Substitutions in an antibody Fv directed at a ribonuclease P protein

The target is the ribonuclease P protein component from the Microgenomates group, or possibly one domain of it: MLPSDRTLKATEYDKVKKLGKVYQSNSFQLLINDRKDKNLTKFGFIISNNVDKLAVHRNRVKRAMRESARQTMFSIPNGMDMIFIAKQNIVKMTTDEIMKEMKEYLLNTRFN

The starting antibody Fv is: VH: DVQLQESGPSLVKPSQTLSLTCSVTGDPIAAGGLSWIRKFPGNRLEYMGYVGYRGSTYYNPSLKSRISITRDTSKNQYYLDLNSVTTEDTATYYCANVAMNYWGQGTLVTVSA VL: DIVLTQSPATLSVTPGNSVSLSCRASQSIDFLLHWYQQKSHESPRLLIKYRDILESGIPSRFRGRGRGTRFRLSINSVETEDFGMYFCQQTFSSGQTFGGGTKLEIK

Here is the predicted structure of the unmutated complex.
């Protein structure tokens, strides 16, 4: 479970959309805003109802993403706000496939 | 300042491979990767695909058997190869960063016998 | 594929008047719609990202709004530099698509 001090608040999402660098992966788009401070990196997740109408399906995706962030958070530099935006194809992926993609992306990308 | 510049041939014969280069200068915006977009006569825009920072690629399904997007990060260059072209591939080709807030000036490629 | 339908195809306006351009998606794309301007002999220029966020350097007379499948770009008090083509684009799917465009021209 992702700690609350690592969770981006909904009111903070627009700043990340405005200022953040855009990164592409197969099943998600990632927006990163470098706050240029030493506070903890925070994570946000957007899984639209239009990705899947059933909340149970969206919650599976959200849990997979949150757990991937939790497993990698100490390997990621502080000072960033990150939003993961699910792409439409993510609902066809297994939990393990989602987590593998996200963890490999986070651990192998140089975030300036 | 960030600048993107397309380069390559302006005329390609049918059945040949169209090869274009996008050179990036100034602040490296390649952190997210680079996209190729083309504009057909008649003002229709088509997203062709991208190569991401980690080397992941997406290709438009209409092009997927013919398209390759690659990069050389040491030169800040990105490449588009489109195989087996026809006259229907005549278009202005643009590179843009994946956020699409920086675009090259575009290069017209004509496919003609 | 997600189809974006823009209307009208051409919009004639006298400078100083306000206009609204429509973009309709074939399915709901949430907030993942963007607007571009392209003038003759220029590259596309990002105006609005994520439905309603103004790109840096774009005048505040441009405004985006919408929900679900219906989106609009508003231009308050059109200026002579605003004439040209306007395109919407969705990034909800990896197969990102553009609308067919609206030409904004002087009346």

Binder residues are marked HC (heavy chain) or LC (light chain) and numbered sequentially along each chain; unmarked residues belong to the target. All structures and effects on binding are computed, not measured.

The site spans strand residues, including Val22 to Gln24, Gln29, Leu31, Ile46 and Ile85, and adjoining helices and loops. The LC faces the side bearing Lys17, Lys18 and Ile85, while the HC reaches from Gln24 to Tyr105. Each round modifies the working design, the best obtained so far.

Round 1 puts methionine in place of HC Arg54 and tyrosine in place of LC Phe31. The arginine lies against Tyr105, Asn108 and Thr109 and hydrogen-bonds to the Asn108 backbone; the phenylalanine rests on Lys17, Ile46 and Ile85. In this variant, predicted recognition of the target is far poorer. No reliable bound structure emerges, and neither substitution can be blamed alone.

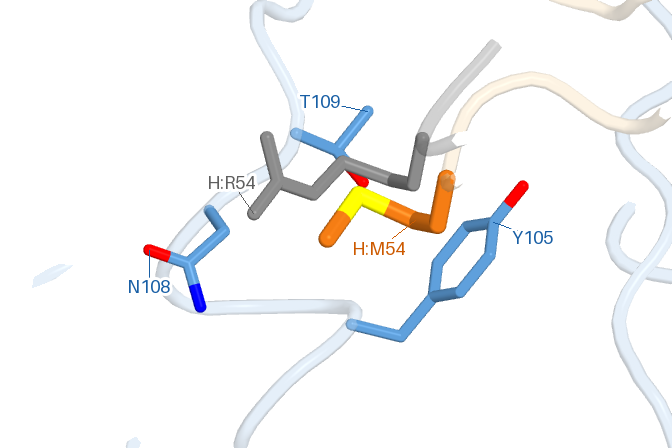
Methionine in place of HC Arg54, near Tyr105, Asn108 and Thr109, with the old side chain gray, the new one orange and target residues blue. These views use one predicted model apiece and draw its polar contacts as dashes; only those that persist from model to model count as bonds in the text.

Round 2 puts glutamate in place of LC Asp30, which touches Ser48, and histidine in place of LC Phe31, beside Ile46 and Ile85. The variant is predicted to associate far less readily than the working design. Its placement is uncertain. A polar imidazole may suit the isoleucines poorly, although the longer acid could also contribute.

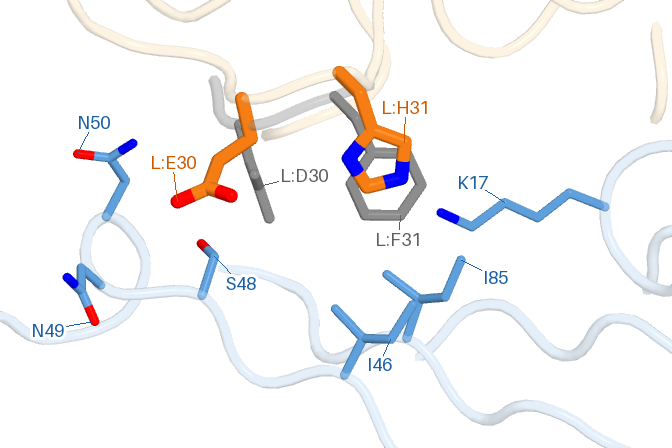
Glutamate and histidine in place of LC Asp30 and LC Phe31, near Lys17, Ile46, Ser48 and Ile85.

In round 3, isoleucine replaces HC Tyr53, which contacts Thr109, and aspartate replaces LC Tyr50, which lies against Lys17 and Leu31 and hydrogen-bonds to Gln29. Together they greatly decrease predicted affinity. The new contacts cannot be assigned, but removing both aromatic rings plausibly sacrifices packing surface.

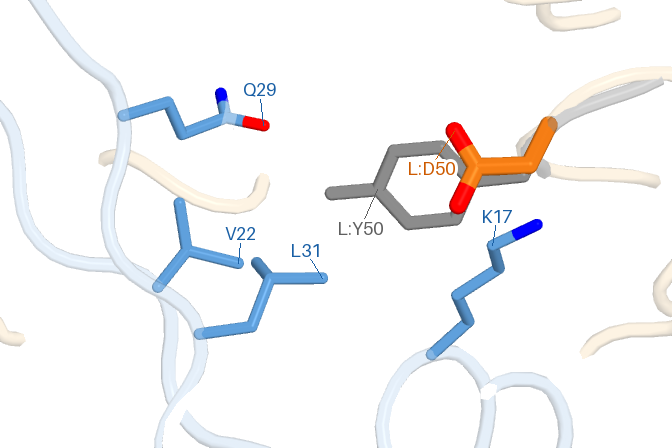
Aspartate in place of LC Tyr50, overlaid on the earlier design's pose, near Lys17, Gln29 and Leu31.

Round 4 introduces arginine in place of HC Gly32, which grazes Val22, Tyr23 and Gln24, and tyrosine in place of HC Arg54, beside Tyr105, Asn108 and Thr109. With this pair, the modelled complex weakens sharply and has no dependable geometry. Either site might lack room for its new side chain.

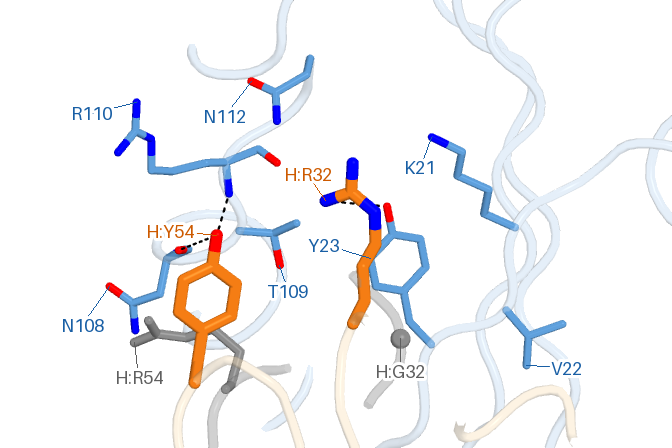
Arginine and tyrosine in place of HC Gly32 and HC Arg54, near Val22, Tyr23, Asn108 and Thr109.

Round 5 places serine at LC Ile53, which leans on Lys17 and Lys18. Binding is expected to be far weaker than the working design's. No trustworthy structure results, but lysine has a long hydrocarbon stem, and serine is probably too small and polar to cover it as isoleucine does.

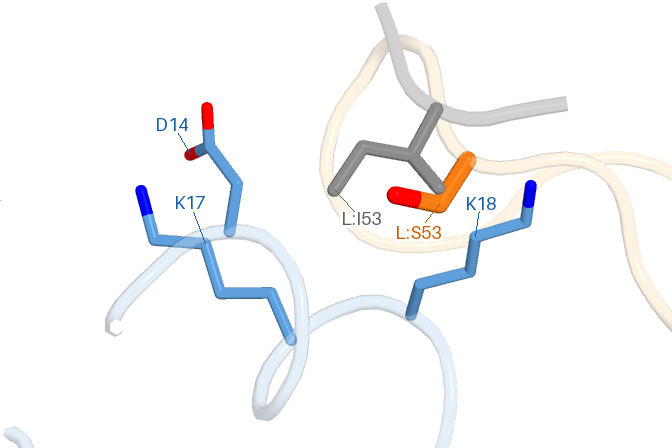
Serine in place of LC Ile53, near Asp14, Lys17 and Lys18.

Round 6 puts tyrosine in place of HC Val98, which contacts Gln24. Predicted recognition of the target is much poorer. The variant cannot be positioned reliably; a large ring may simply not fit where the compact valine meets the strand.

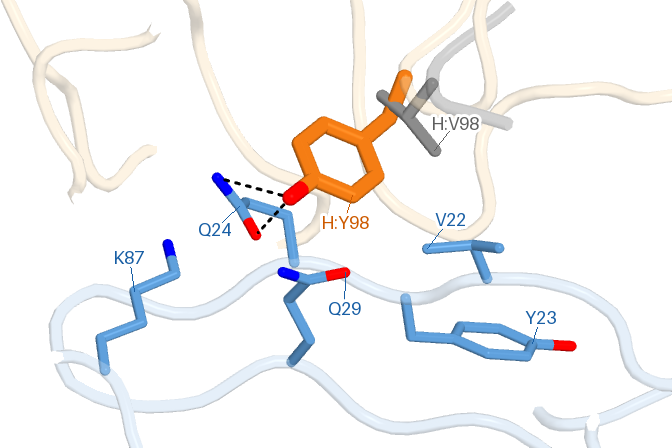
Tyrosine in place of HC Val98, near Val22, Gln24, Gln29 and Lys87.

In round 7, arginine replaces LC Tyr50, the partner of Lys17, Gln29 and Leu31. This variant is predicted to associate much less readily. Its contacts are unresolved, but a flexible cation seems a poor substitute for a ring lying between a leucine and a positively charged lysine.

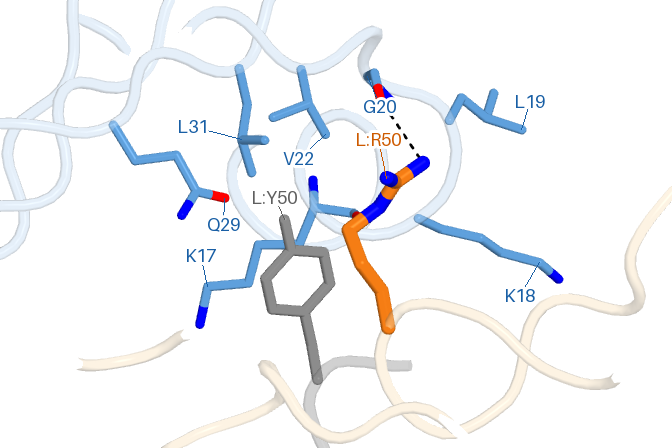
Arginine in place of LC Tyr50, near Lys17, Lys18, Gln29 and Leu31.

Round 8 puts glutamine in place of LC Phe31, against Lys17, Ile46 and Ile85. The substitution greatly decreases computed affinity and leaves no credible bound arrangement. Made alone, it suggests that this patch needs a nonpolar ring, consistent with the tyrosine and histidine variants of rounds 1 and 2.

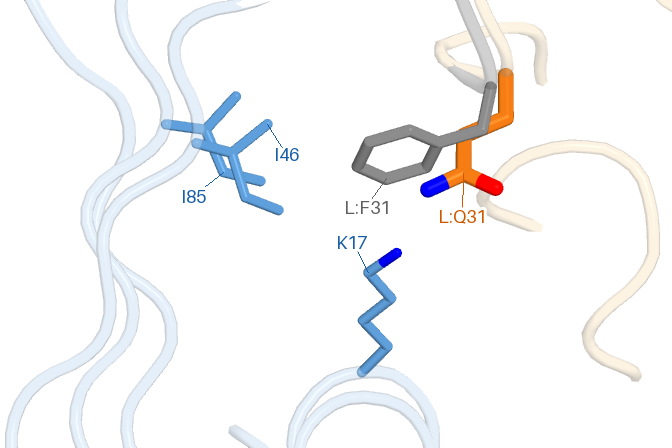
Glutamine in place of LC Phe31, near Lys17, Ile46 and Ile85.

Round 9 introduces threonine in place of HC Arg54, which spans Tyr105, Asn108 and Thr109. Owing to this substitution, the modelled complex strengthens, and the variant becomes the working design. Threonine keeps only the Tyr105 contact, so the contacts do not explain the gain. A short side chain may cost less to immobilize than arginine.

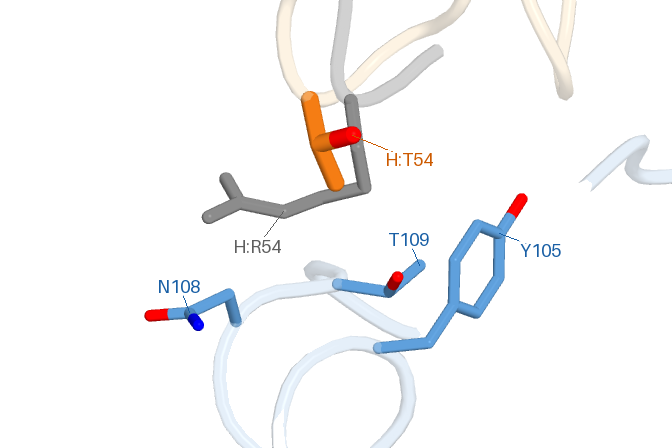
Threonine in place of HC Arg54, near Tyr105, Asn108 and Thr109.

Round 10 puts histidine in place of LC Tyr50, which now contacts Gln29 and Leu31, and phenylalanine in place of LC Leu54, whose backbone hydrogen-bonds to Lys18. Binding is expected to be far weaker. Histidine keeps both contacts, but the Lys18 bond disappears, as does one from the LC Thr91 backbone to Gln29. These losses may outweigh contacts gained elsewhere, though neither substitution is isolated.

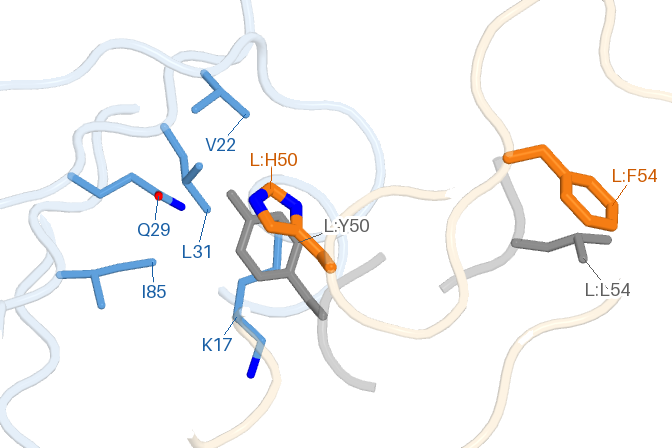
Histidine and phenylalanine in place of LC Tyr50 and LC Leu54, near Lys17, Gln29 and Leu31.

In round 11, asparagine replaces LC Ser93, which only brushes Gln88. Predicted recognition is essentially unchanged, and the substitution is not retained. Asparagine is equally peripheral. Elsewhere, gains such as a hydrogen bond from LC Ser94 to Lys87 may offset the loss of bonding between LC Thr91 and Gln29.

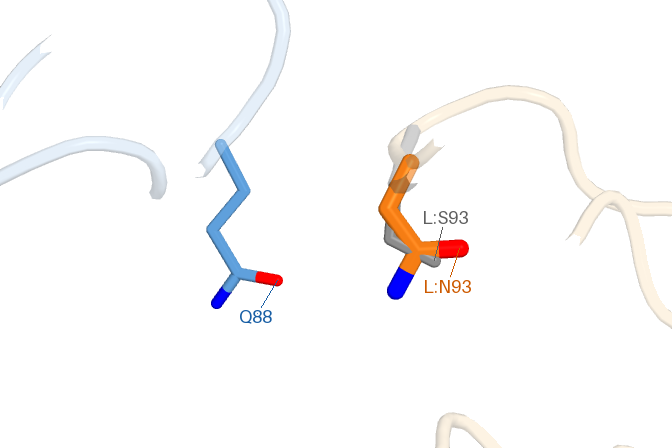
Asparagine in place of LC Ser93, near Gln88.

Round 12 puts glutamine in place of HC Gly33, which has no persistent target contact. The variant is predicted to associate more readily and is carried forward. Glutamine hydrogen-bonds to the backbone of Val22 and Gln24 and rests against Tyr23, while HC Tyr53 gains contact with Tyr23 and Tyr105. An amide both donates and accepts hydrogen bonds, which probably suits this exposed strand backbone well enough to outweigh the bonds LC Thr91 loses to Gln29.

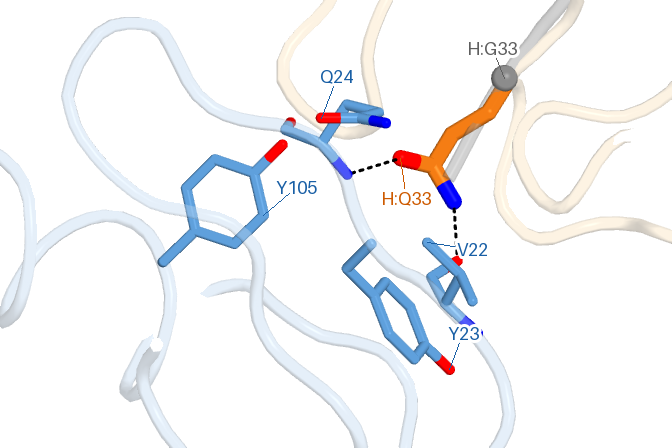
Glutamine in place of HC Gly33, near Val22, Tyr23, Gln24 and Tyr105.

Round 13 places leucine at LC Lys49, a framework residue that lies along Lys18 and hydrogen-bonds to its backbone. The change decreases predicted affinity. Leucine scarcely reaches Lys17 or Lys18, and LC Ser94 loses a bond to the Asn26 backbone. Lysine's reach and terminal hydrogen-bond donor are the likely missing features.

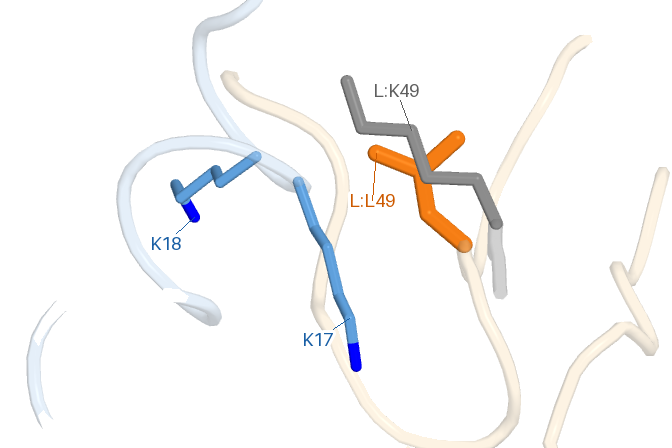
Leucine in place of LC Lys49, near Lys17 and Lys18.

Round 14 puts aspartate in place of LC Ser56, which grazes Lys18, and tyrosine in place of LC Phe92, which covers Asn50, Val51 and Gln88 and pairs backbone to backbone with Gln88. The modelled complex stays about as stable as before, and neither substitution is kept. Aspartate remains marginal. Tyrosine trades packing against Asn50 for hydrogen bonds to the Asn50 and Val51 backbone, perhaps an even exchange.

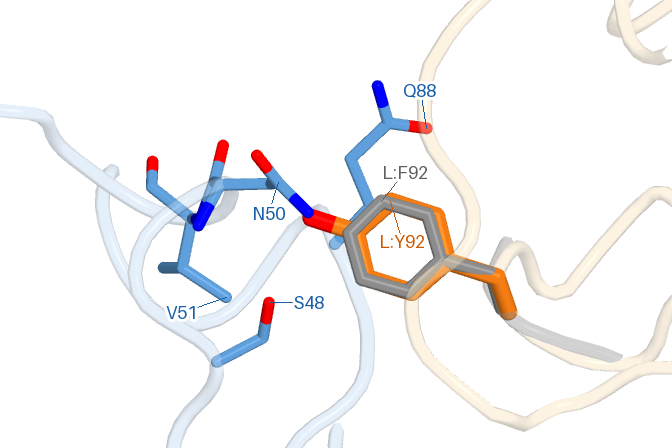
Tyrosine in place of LC Phe92, near Ser48, Asn50, Val51 and Gln88.

Round 15 combines the same tyrosine at LC Phe92 with tryptophan in place of LC Phe31, on Lys17, Ile46 and Ile85. Binding is expected to be weaker than the working design's. Tryptophan keeps those partners, but LC Tyr92 lacks the backbone pairing with Gln88, and LC Asp30 shifts from Ser48 to Asn50. Because tyrosine appeared tolerated in round 14, crowding by the larger indole is plausible, though untested alone.

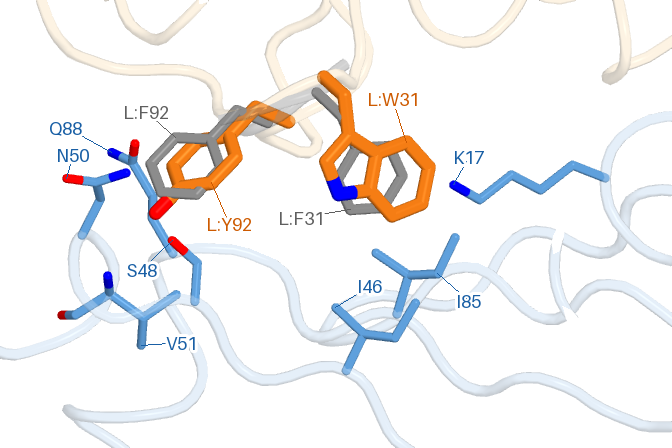
Tryptophan and tyrosine in place of LC Phe31 and LC Phe92, near Ile46, Val51, Ile85 and Gln88.

Round 16 puts serine in place of HC Ile29 and glutamate in place of LC Gln96, which lightly touch Lys21 and Gln24 respectively. Predicted recognition is better, and both enter the working design. Serine only skims Tyr23, whereas glutamate hydrogen-bonds to Gln24, and HC Tyr50 gains bonds to Asn26. A carboxylate is a good acceptor, and this polar network may explain the gain, but the credit belongs to the pair.

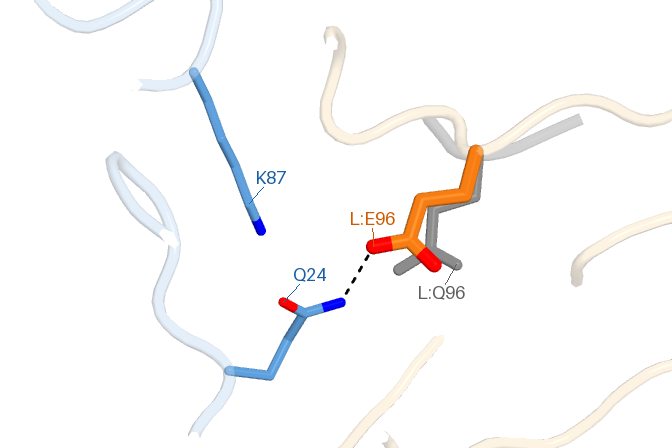
Glutamate in place of LC Gln96, near Gln24 and Lys87.

In round 17, aspartate replaces HC Tyr50, which lies over Gln24 and Ser25 and hydrogen-bonds to Ser25 and Asn26, and proline replaces HC Ser56, which brushes Asn26. The variant is predicted to associate less readily. Aspartate hardly reaches Gln24, proline makes no lasting contact, and HC Gln33 loses its bond to Val22. Loss of the tyrosine is a likely cause, although proline may also distort the loop.

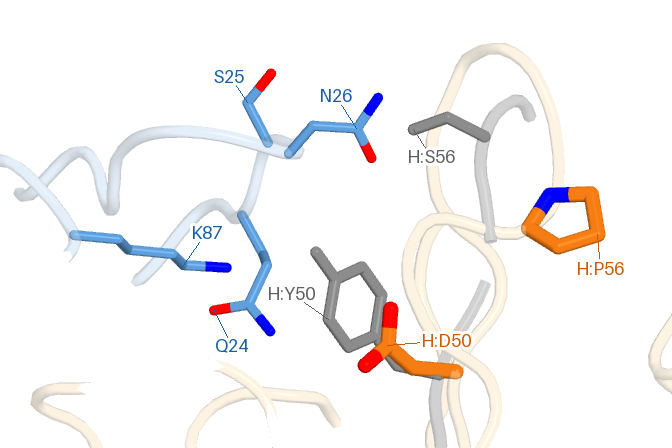
Aspartate and proline in place of HC Tyr50 and HC Ser56, near Gln24, Ser25 and Asn26.

The best design is that of round 16, which carries HC Ser29, HC Gln33, HC Thr54 and LC Glu96 and is predicted to bind far better than the start, with a confidently modelled interface: VH: DVQLQESGPSLVKPSQTLSLTCSVTGDPSAAGQLSWIRKFPGNRLEYMGYVGYTGSTYYNPSLKSRISITRDTSKNQYYLDLNSVTTEDTATYYCANVAMNYWGQGTLVTVSA VL: DIVLTQSPATLSVTPGNSVSLSCRASQSIDFLLHWYQQKSHESPRLLIKYRDILESGIPSRFRGRGRGTRFRLSINSVETEDFGMYFCQQTFSSGETFGGGTKLEIK

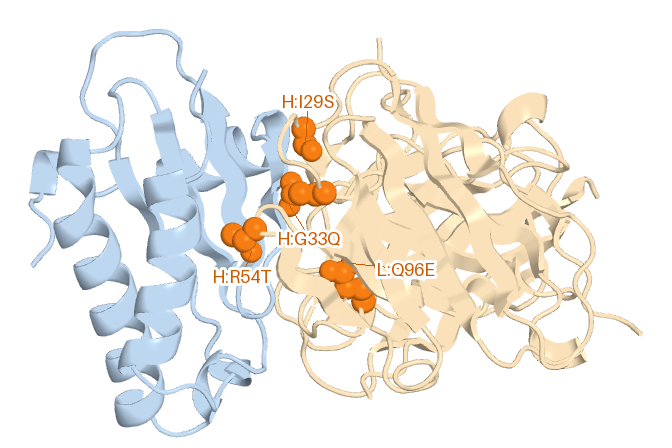
The whole final complex, with the target pale blue, the binder pale orange and side chains differing from the start as orange spheres.

Against this target, the predictions favor an LC that supplies closely fitted nonpolar surface: LC Phe31 on Lys17, Ile46 and Ile85, LC Ile53 along Lys18, and LC Tyr50 on Lys17 and Leu31 with a hydrogen bond to Gln29. They also favor keeping the bonds to Lys18 from LC Lys49 and the LC Leu54 backbone. LC Phe92, on Val51 and Gln88, appears to tolerate tyrosine.

From Val22 to Asn26, the predictions favor side chains that reach the target and hydrogen-bond to it: HC Gln33, HC Tyr50 and LC Glu96, the last tested only alongside HC Ser29. Compact residues are preferred at HC Val98 and HC Thr54, with HC Tyr53 covering Tyr23 and Tyr105. They disfavor polar or charged replacements for the LC packing residues, added bulk at HC Val98 and probably LC Phe31, and shortening side chains that already hydrogen-bond to the target around Lys18 or Ser25.